The target is the PhnO protein from Actinomycetes, possibly a single domain of it. The site in question combines a loop rich in glycine and acidic residues with a surface of helices and strands bearing both charged and hydrophobic side chains.

The target sequence is: MIRLIALDPSRRADWAELIAAFDGGAVDGSGFDAGEEIDTSEAGFGAYLEHRLGEADTAREPAPGRVHCTDRWIEQDGRLVGFLAIRHALNRFLFDVGGHIGYSVRPDARLRGVATAALAAGVEEARALGIDPVLVTCREDNEGSRRTIEANGGRLDGGGADGRLDGGGESGSDGMRRYWIGAAARPTRPAA

The starting design, a 91-residue minibinder, is: SGFGSSEEQKKYLKRLAGAALRQIKNYSDRLDVTRKVFKKWEKELKSASDDDKEEIKEYLEVLKKKMEYAEKAIKHYKDKYKSTMEELDAV

Every structure and effect described here comes from a computational prediction of the interface, and none has been measured.

The binder presents two helices to the site. On helix 1, R22, Q23 and Y27 meet the target's acidic loop, D29 and V33 lie against target R139, and K36, V37, K40 and W41 face the region around target D96 and D174. On helix 2, Y59, L63 and K66 gather around target F93, while Y69, Y77 and K80 reach the loop. This design is the first lead, and each round compares a substitution with the current lead, the best design so far.

In round 1, D29Y on helix 1 ranks lower than the starting design. The aspartate forms a salt bridge with target R139, which a neutral tyrosine cannot do. Loss of that charge pair is a plausible cause, though the variant cannot be placed reliably on the target.

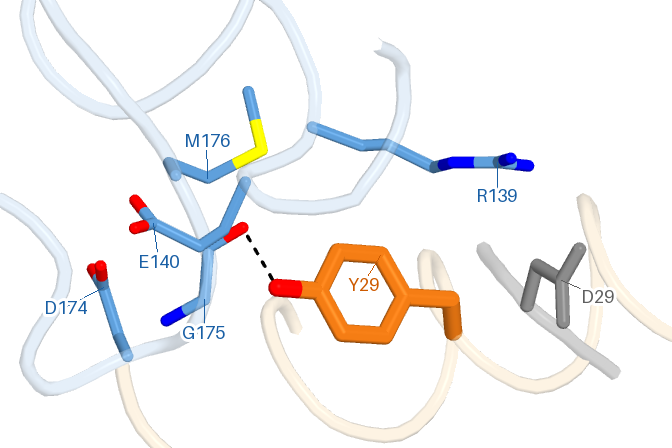
D29Y near target R139 and M176, with the old side chain in gray, the new one in orange and target residues in blue. The close-ups each come from a single predicted structure, whose polar contacts are dashed; the text follows the consensus of the predictions, so the two can differ.

K40Y, in round 2, also ranks lower. The lysine on helix 1 bridges target D96 and D174, despite the like charge of target R178 nearby. The tyrosine's contacts are uncertain, but the two carboxylates probably miss their positive partner.

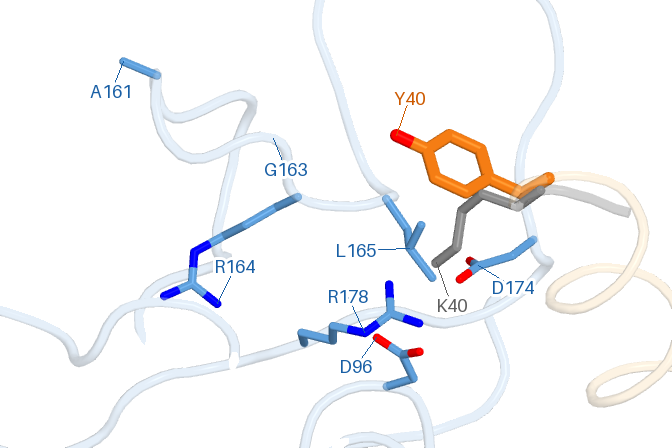
K40Y with target D96, D174 and R178.

Round 3 tries Y59L on helix 2, and the design ranks far lower. The tyrosine rests against target R92 and F93 and hydrogen bonds to target D96. No dependable complex emerges with leucine, which lacks both the ring and the hydroxyl.

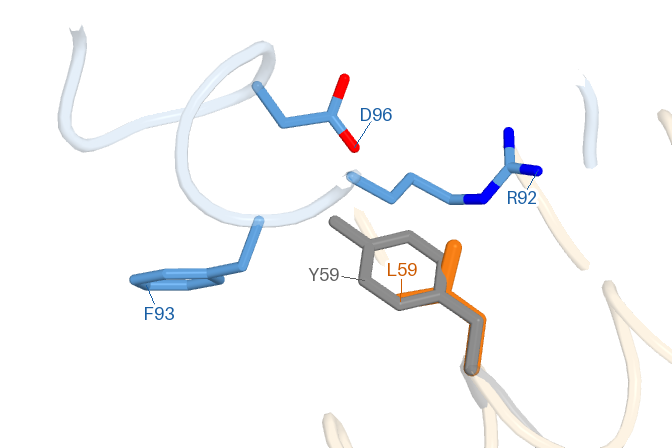
Y59L, overlaid on the lead's complex, beside target R92, F93 and D96.

With V37H in round 4, the design again ranks far lower. The small valine on helix 1 sits against target D96 and D174. A larger, polar ring may not fit there, although the predicted arrangement is too uncertain to show this.

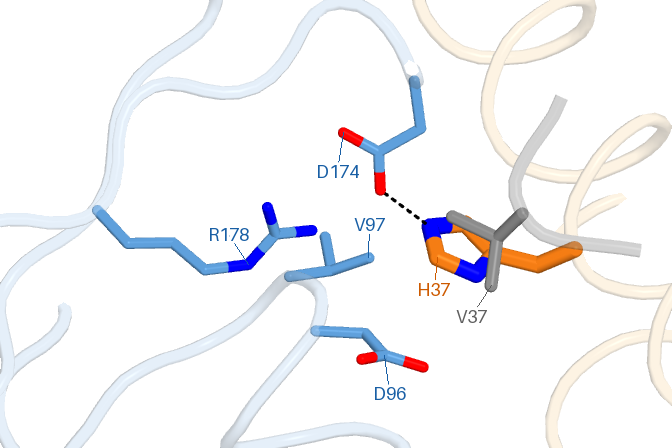
V37H with target D96, V97, D174 and R178.

V37D ranks far lower in round 5. Its placement is likewise unresolved, but an aspartate here would put negative charge beside two target carboxylates. Together, the two substitutions suggest a preference for a compact, nonpolar residue.

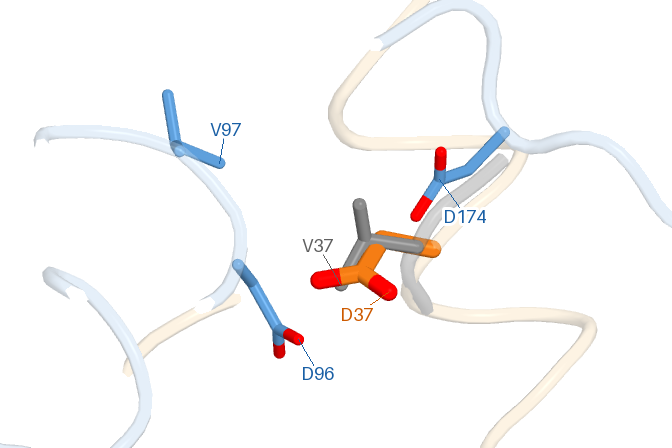
V37D, superimposed on the lead's complex, near target D96, V97 and D174.

Round 6 brings Y59I, which ranks far lower and yields no reliable binding geometry. Like leucine, isoleucine is hydrophobic but cannot hydrogen bond to target D96, so hydrophobicity alone seems insufficient.

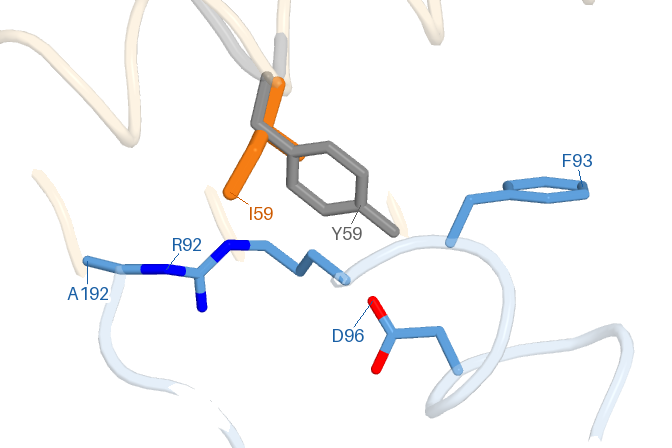
Y59I, overlaid on the lead's complex, with target R92, F93 and D96.

In round 7, Y59H ranks far lower too. Histidine offers a ring and a hydrogen bond donor, but may be too short to reach target D96 while lying against R92 and F93. Its own contacts cannot be assigned with confidence.

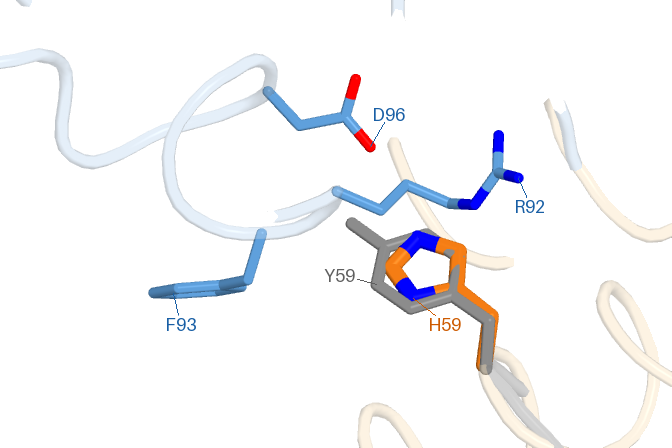
Y59H, superimposed on the lead's complex, beside target R92, F93 and D96.

Y59W, in round 8, ranks far lower, again without a trustworthy complex. Tryptophan is bulkier than tyrosine and holds its donor in a different place. All four replacements are consistent with a need for tyrosine's particular combination of ring shape and hydroxyl position.

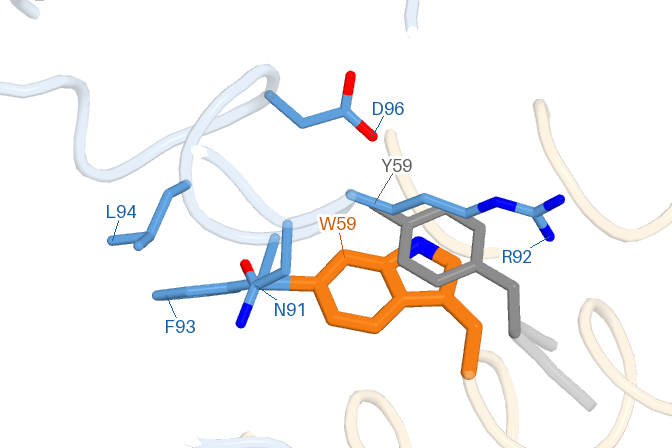
Y59W among target R92, F93, L94 and D96.

In round 9, K40R ranks far higher and becomes the current lead. Arginine keeps the lysine's salt bridges to target D96 and D174 and remains near target R178, so the partners alone do not explain the gain. Its broad guanidinium group may span the two carboxylates with better hydrogen bond geometry.

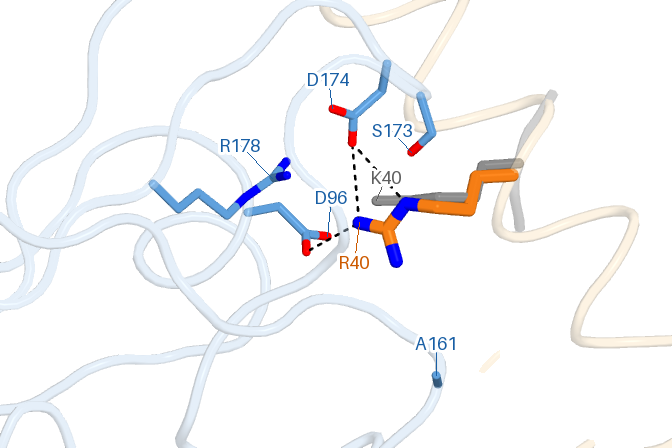
K40R with target D96, D174 and R178.

Adding A73M on helix 2 in round 10 gives a design that ranks higher, and the lead now carries both substitutions. Neither alanine nor methionine touches the target consistently. Elsewhere, binder E55 settles against target A192, and binder R40 comes near the like charge of target R189. These shifts offer no clear explanation, though methionine may help by stabilizing the binder's own helices.

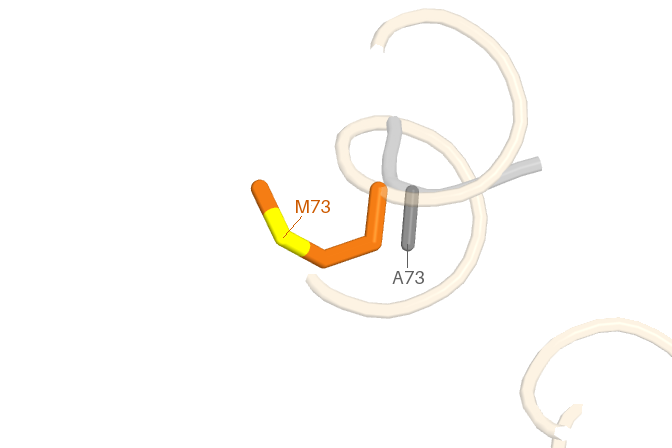
A73M, with no target residue near enough to be drawn.

R22Y on helix 1 ranks far lower than the current lead in round 11. The arginine forms a salt bridge with target D23, hydrogen bonds to its backbone, and lies against both D23 and G25. Tyrosine keeps only the G25 contact, and salt bridges from binder R15 to target D23 and from binder R30 to target D33 also disappear. R22 therefore appears to anchor this end of the helix to the acidic loop.

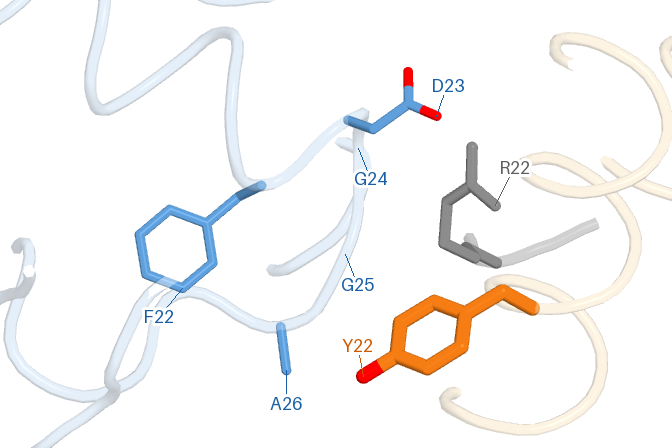
R22Y beside target D23, G24 and G25.

Round 12 makes R40G, which ranks far lower. Glycine loses both salt bridges, to target D96 and D174, and makes no lasting contact in their place. It may also loosen the helix. Any relief from the nearby positive charges of target R178 and R189 seems too small to compensate.

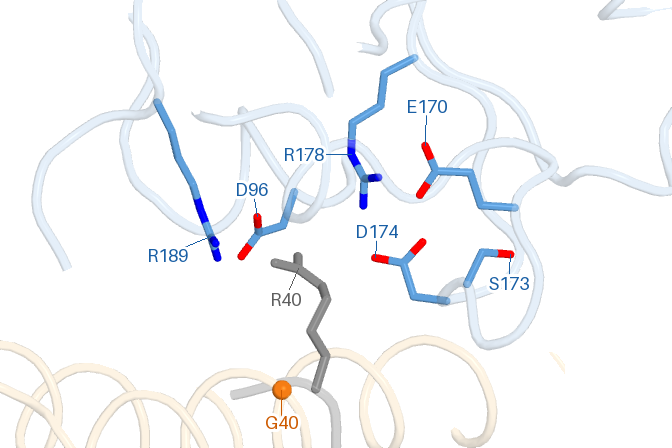
R40G with target D96, D174, R178 and R189.

In round 13, Y27L on helix 1 ranks higher and joins K40R and A73M in the current lead. Leucine stays against target A34 and G35 but gives up the tyrosine's hydrogen bond to the A34 backbone. Binder Q23 exchanges its earlier contacts with target G24 and G35 for a hydrogen bond between its own backbone and that of G24. Binder A19 now touches target D23, and binder R30 pairs with target D28. The smaller side chain may let the loop settle more favorably along the helix.

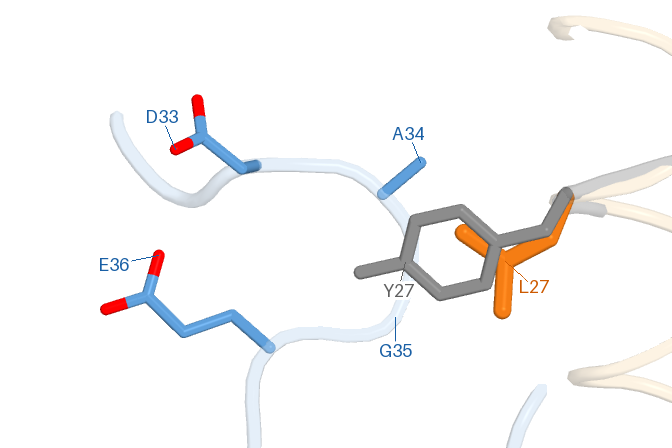
Y27L beside target D33, A34, G35 and E36.

N26W, in round 14, ranks about level with the lead and is not kept. The asparagine on helix 1 touches target A26, whereas tryptophan also covers G25, V27, D33 and A34. Binder R22 and Q23 gain loop contacts, but binder A19 and Y69 lose theirs, so the large ring may simply redistribute the interface.

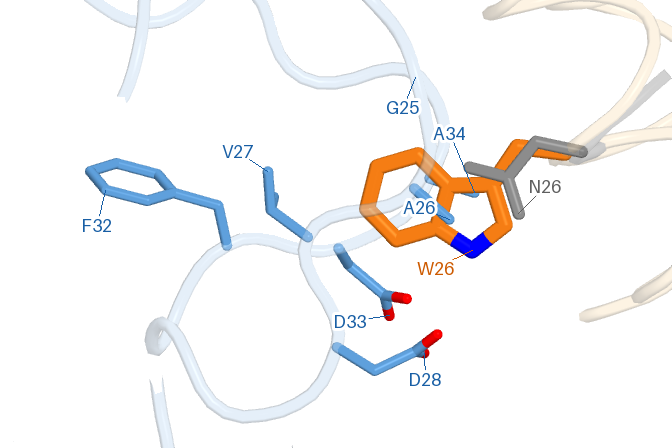
N26W among target G25, A26, V27, D33 and A34.

The ranking is essentially unchanged by R30K in round 15, and the lead retains arginine. Lysine preserves the salt bridge from helix 1 to target D28 and adds contact with target A34, while binder R22 gains packing against target D23. Either positive side chain seems adequate here.

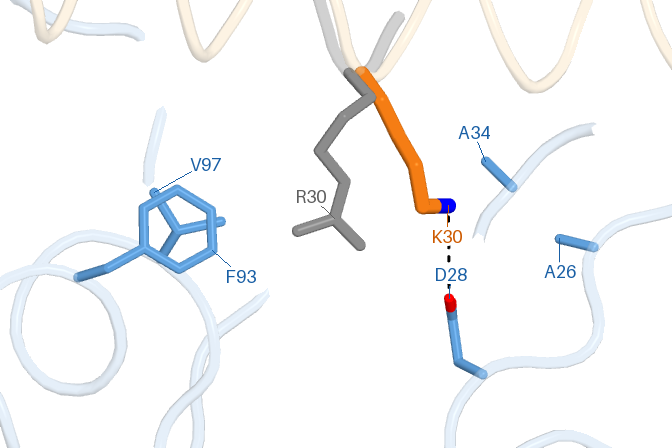
R30K with target A26, D28 and A34.

Round 16 tests E55Y on helix 2, which ranks about the same and is not carried forward. The glutamate has no persistent partner in the current lead. Tyrosine hydrogen bonds to target R92 and the backbone of target P190, and rests on target A192. Binder D52 and Y59 gain contacts with target R189 and D96 respectively, while binder Y69 loses one with target D33. Several of the additions involve the target's C-terminal end, which may be too mobile to contribute much.

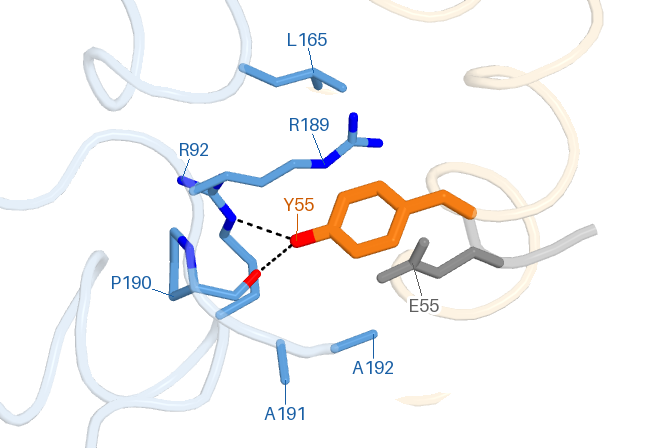
E55Y near target R92, R189, P190 and A192.

R15L on helix 1 ranks alongside the lead in round 17, so R15 stays. Leucine loses the salt bridge to target D23 and finds no regular partner. That bridge appears dispensable, perhaps because binder R22 already engages the same aspartate.

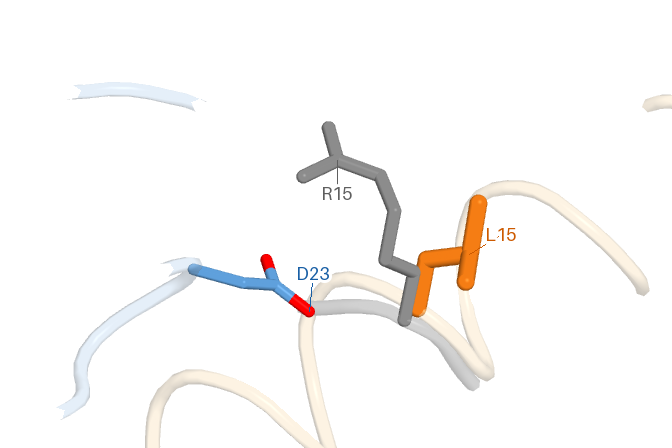
R15L and target D23.

In round 18, K80D on helix 2 leaves the ranking much as it was and is not adopted. A salt bridge with target E37 becomes a meeting of like charges, binder Y69 loses its contacts with target D33 and A34, and binder R22 gains one with target G25. The contacts do not explain this tolerance, although solvent may screen charges at the edge of the interface.

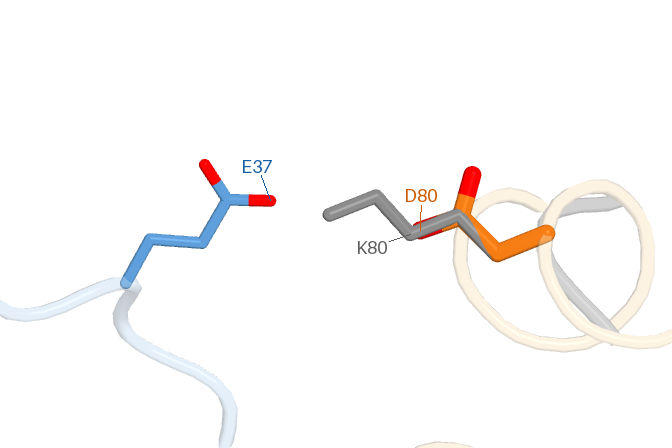
K80D and target E37.

The best design overall is the lead from round 13, which carries Y27L, K40R and A73M. It ranks far higher than the start, and its interface is predicted with confidence.

Its sequence is: SGFGSSEEQKKYLKRLAGAALRQIKNLSDRLDVTRKVFKRWEKELKSASDDDKEEIKEYLEVLKKKMEYAEKMIKHYKDKYKSTMEELDAV

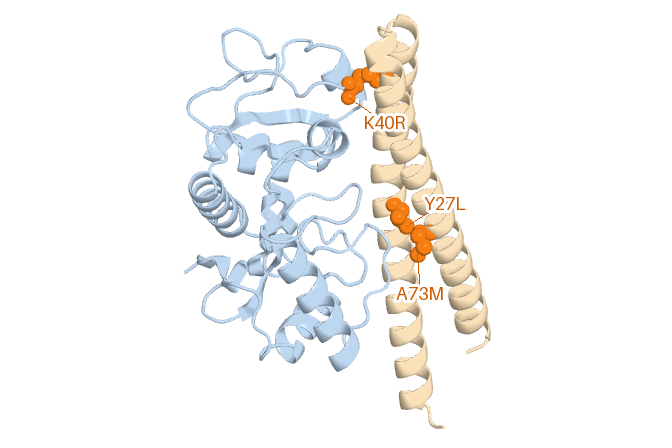
The whole final complex, with the target in pale blue, the binder in pale orange and the side chains of L27, R40 and M73 as orange spheres.

Against this target, the predictions favor a binder that surrounds target D96 and D174 while holding the acidic loop. Binder position 40 calls for a positive charge, with arginine well ahead of lysine, position 37 for a small nonpolar residue such as valine, and position 59 for a tyrosine that lies against target R92 and F93 and reaches D96. Binder R22 is favored opposite target D23, as is binder D29 opposite target R139. Leucine is preferred to tyrosine at position 27, and methionine to alanine at position 73, the latter probably for indirect reasons.

The predictions argue against removing the charges at binder positions 22, 29 and 40, placing a bulky polar or acidic residue at 37, or exchanging Y59 even for histidine or tryptophan. Positions 15, 26, 30, 55 and 80 tolerate the substitutions tried, and contacts gained or lost there do little to predicted binding.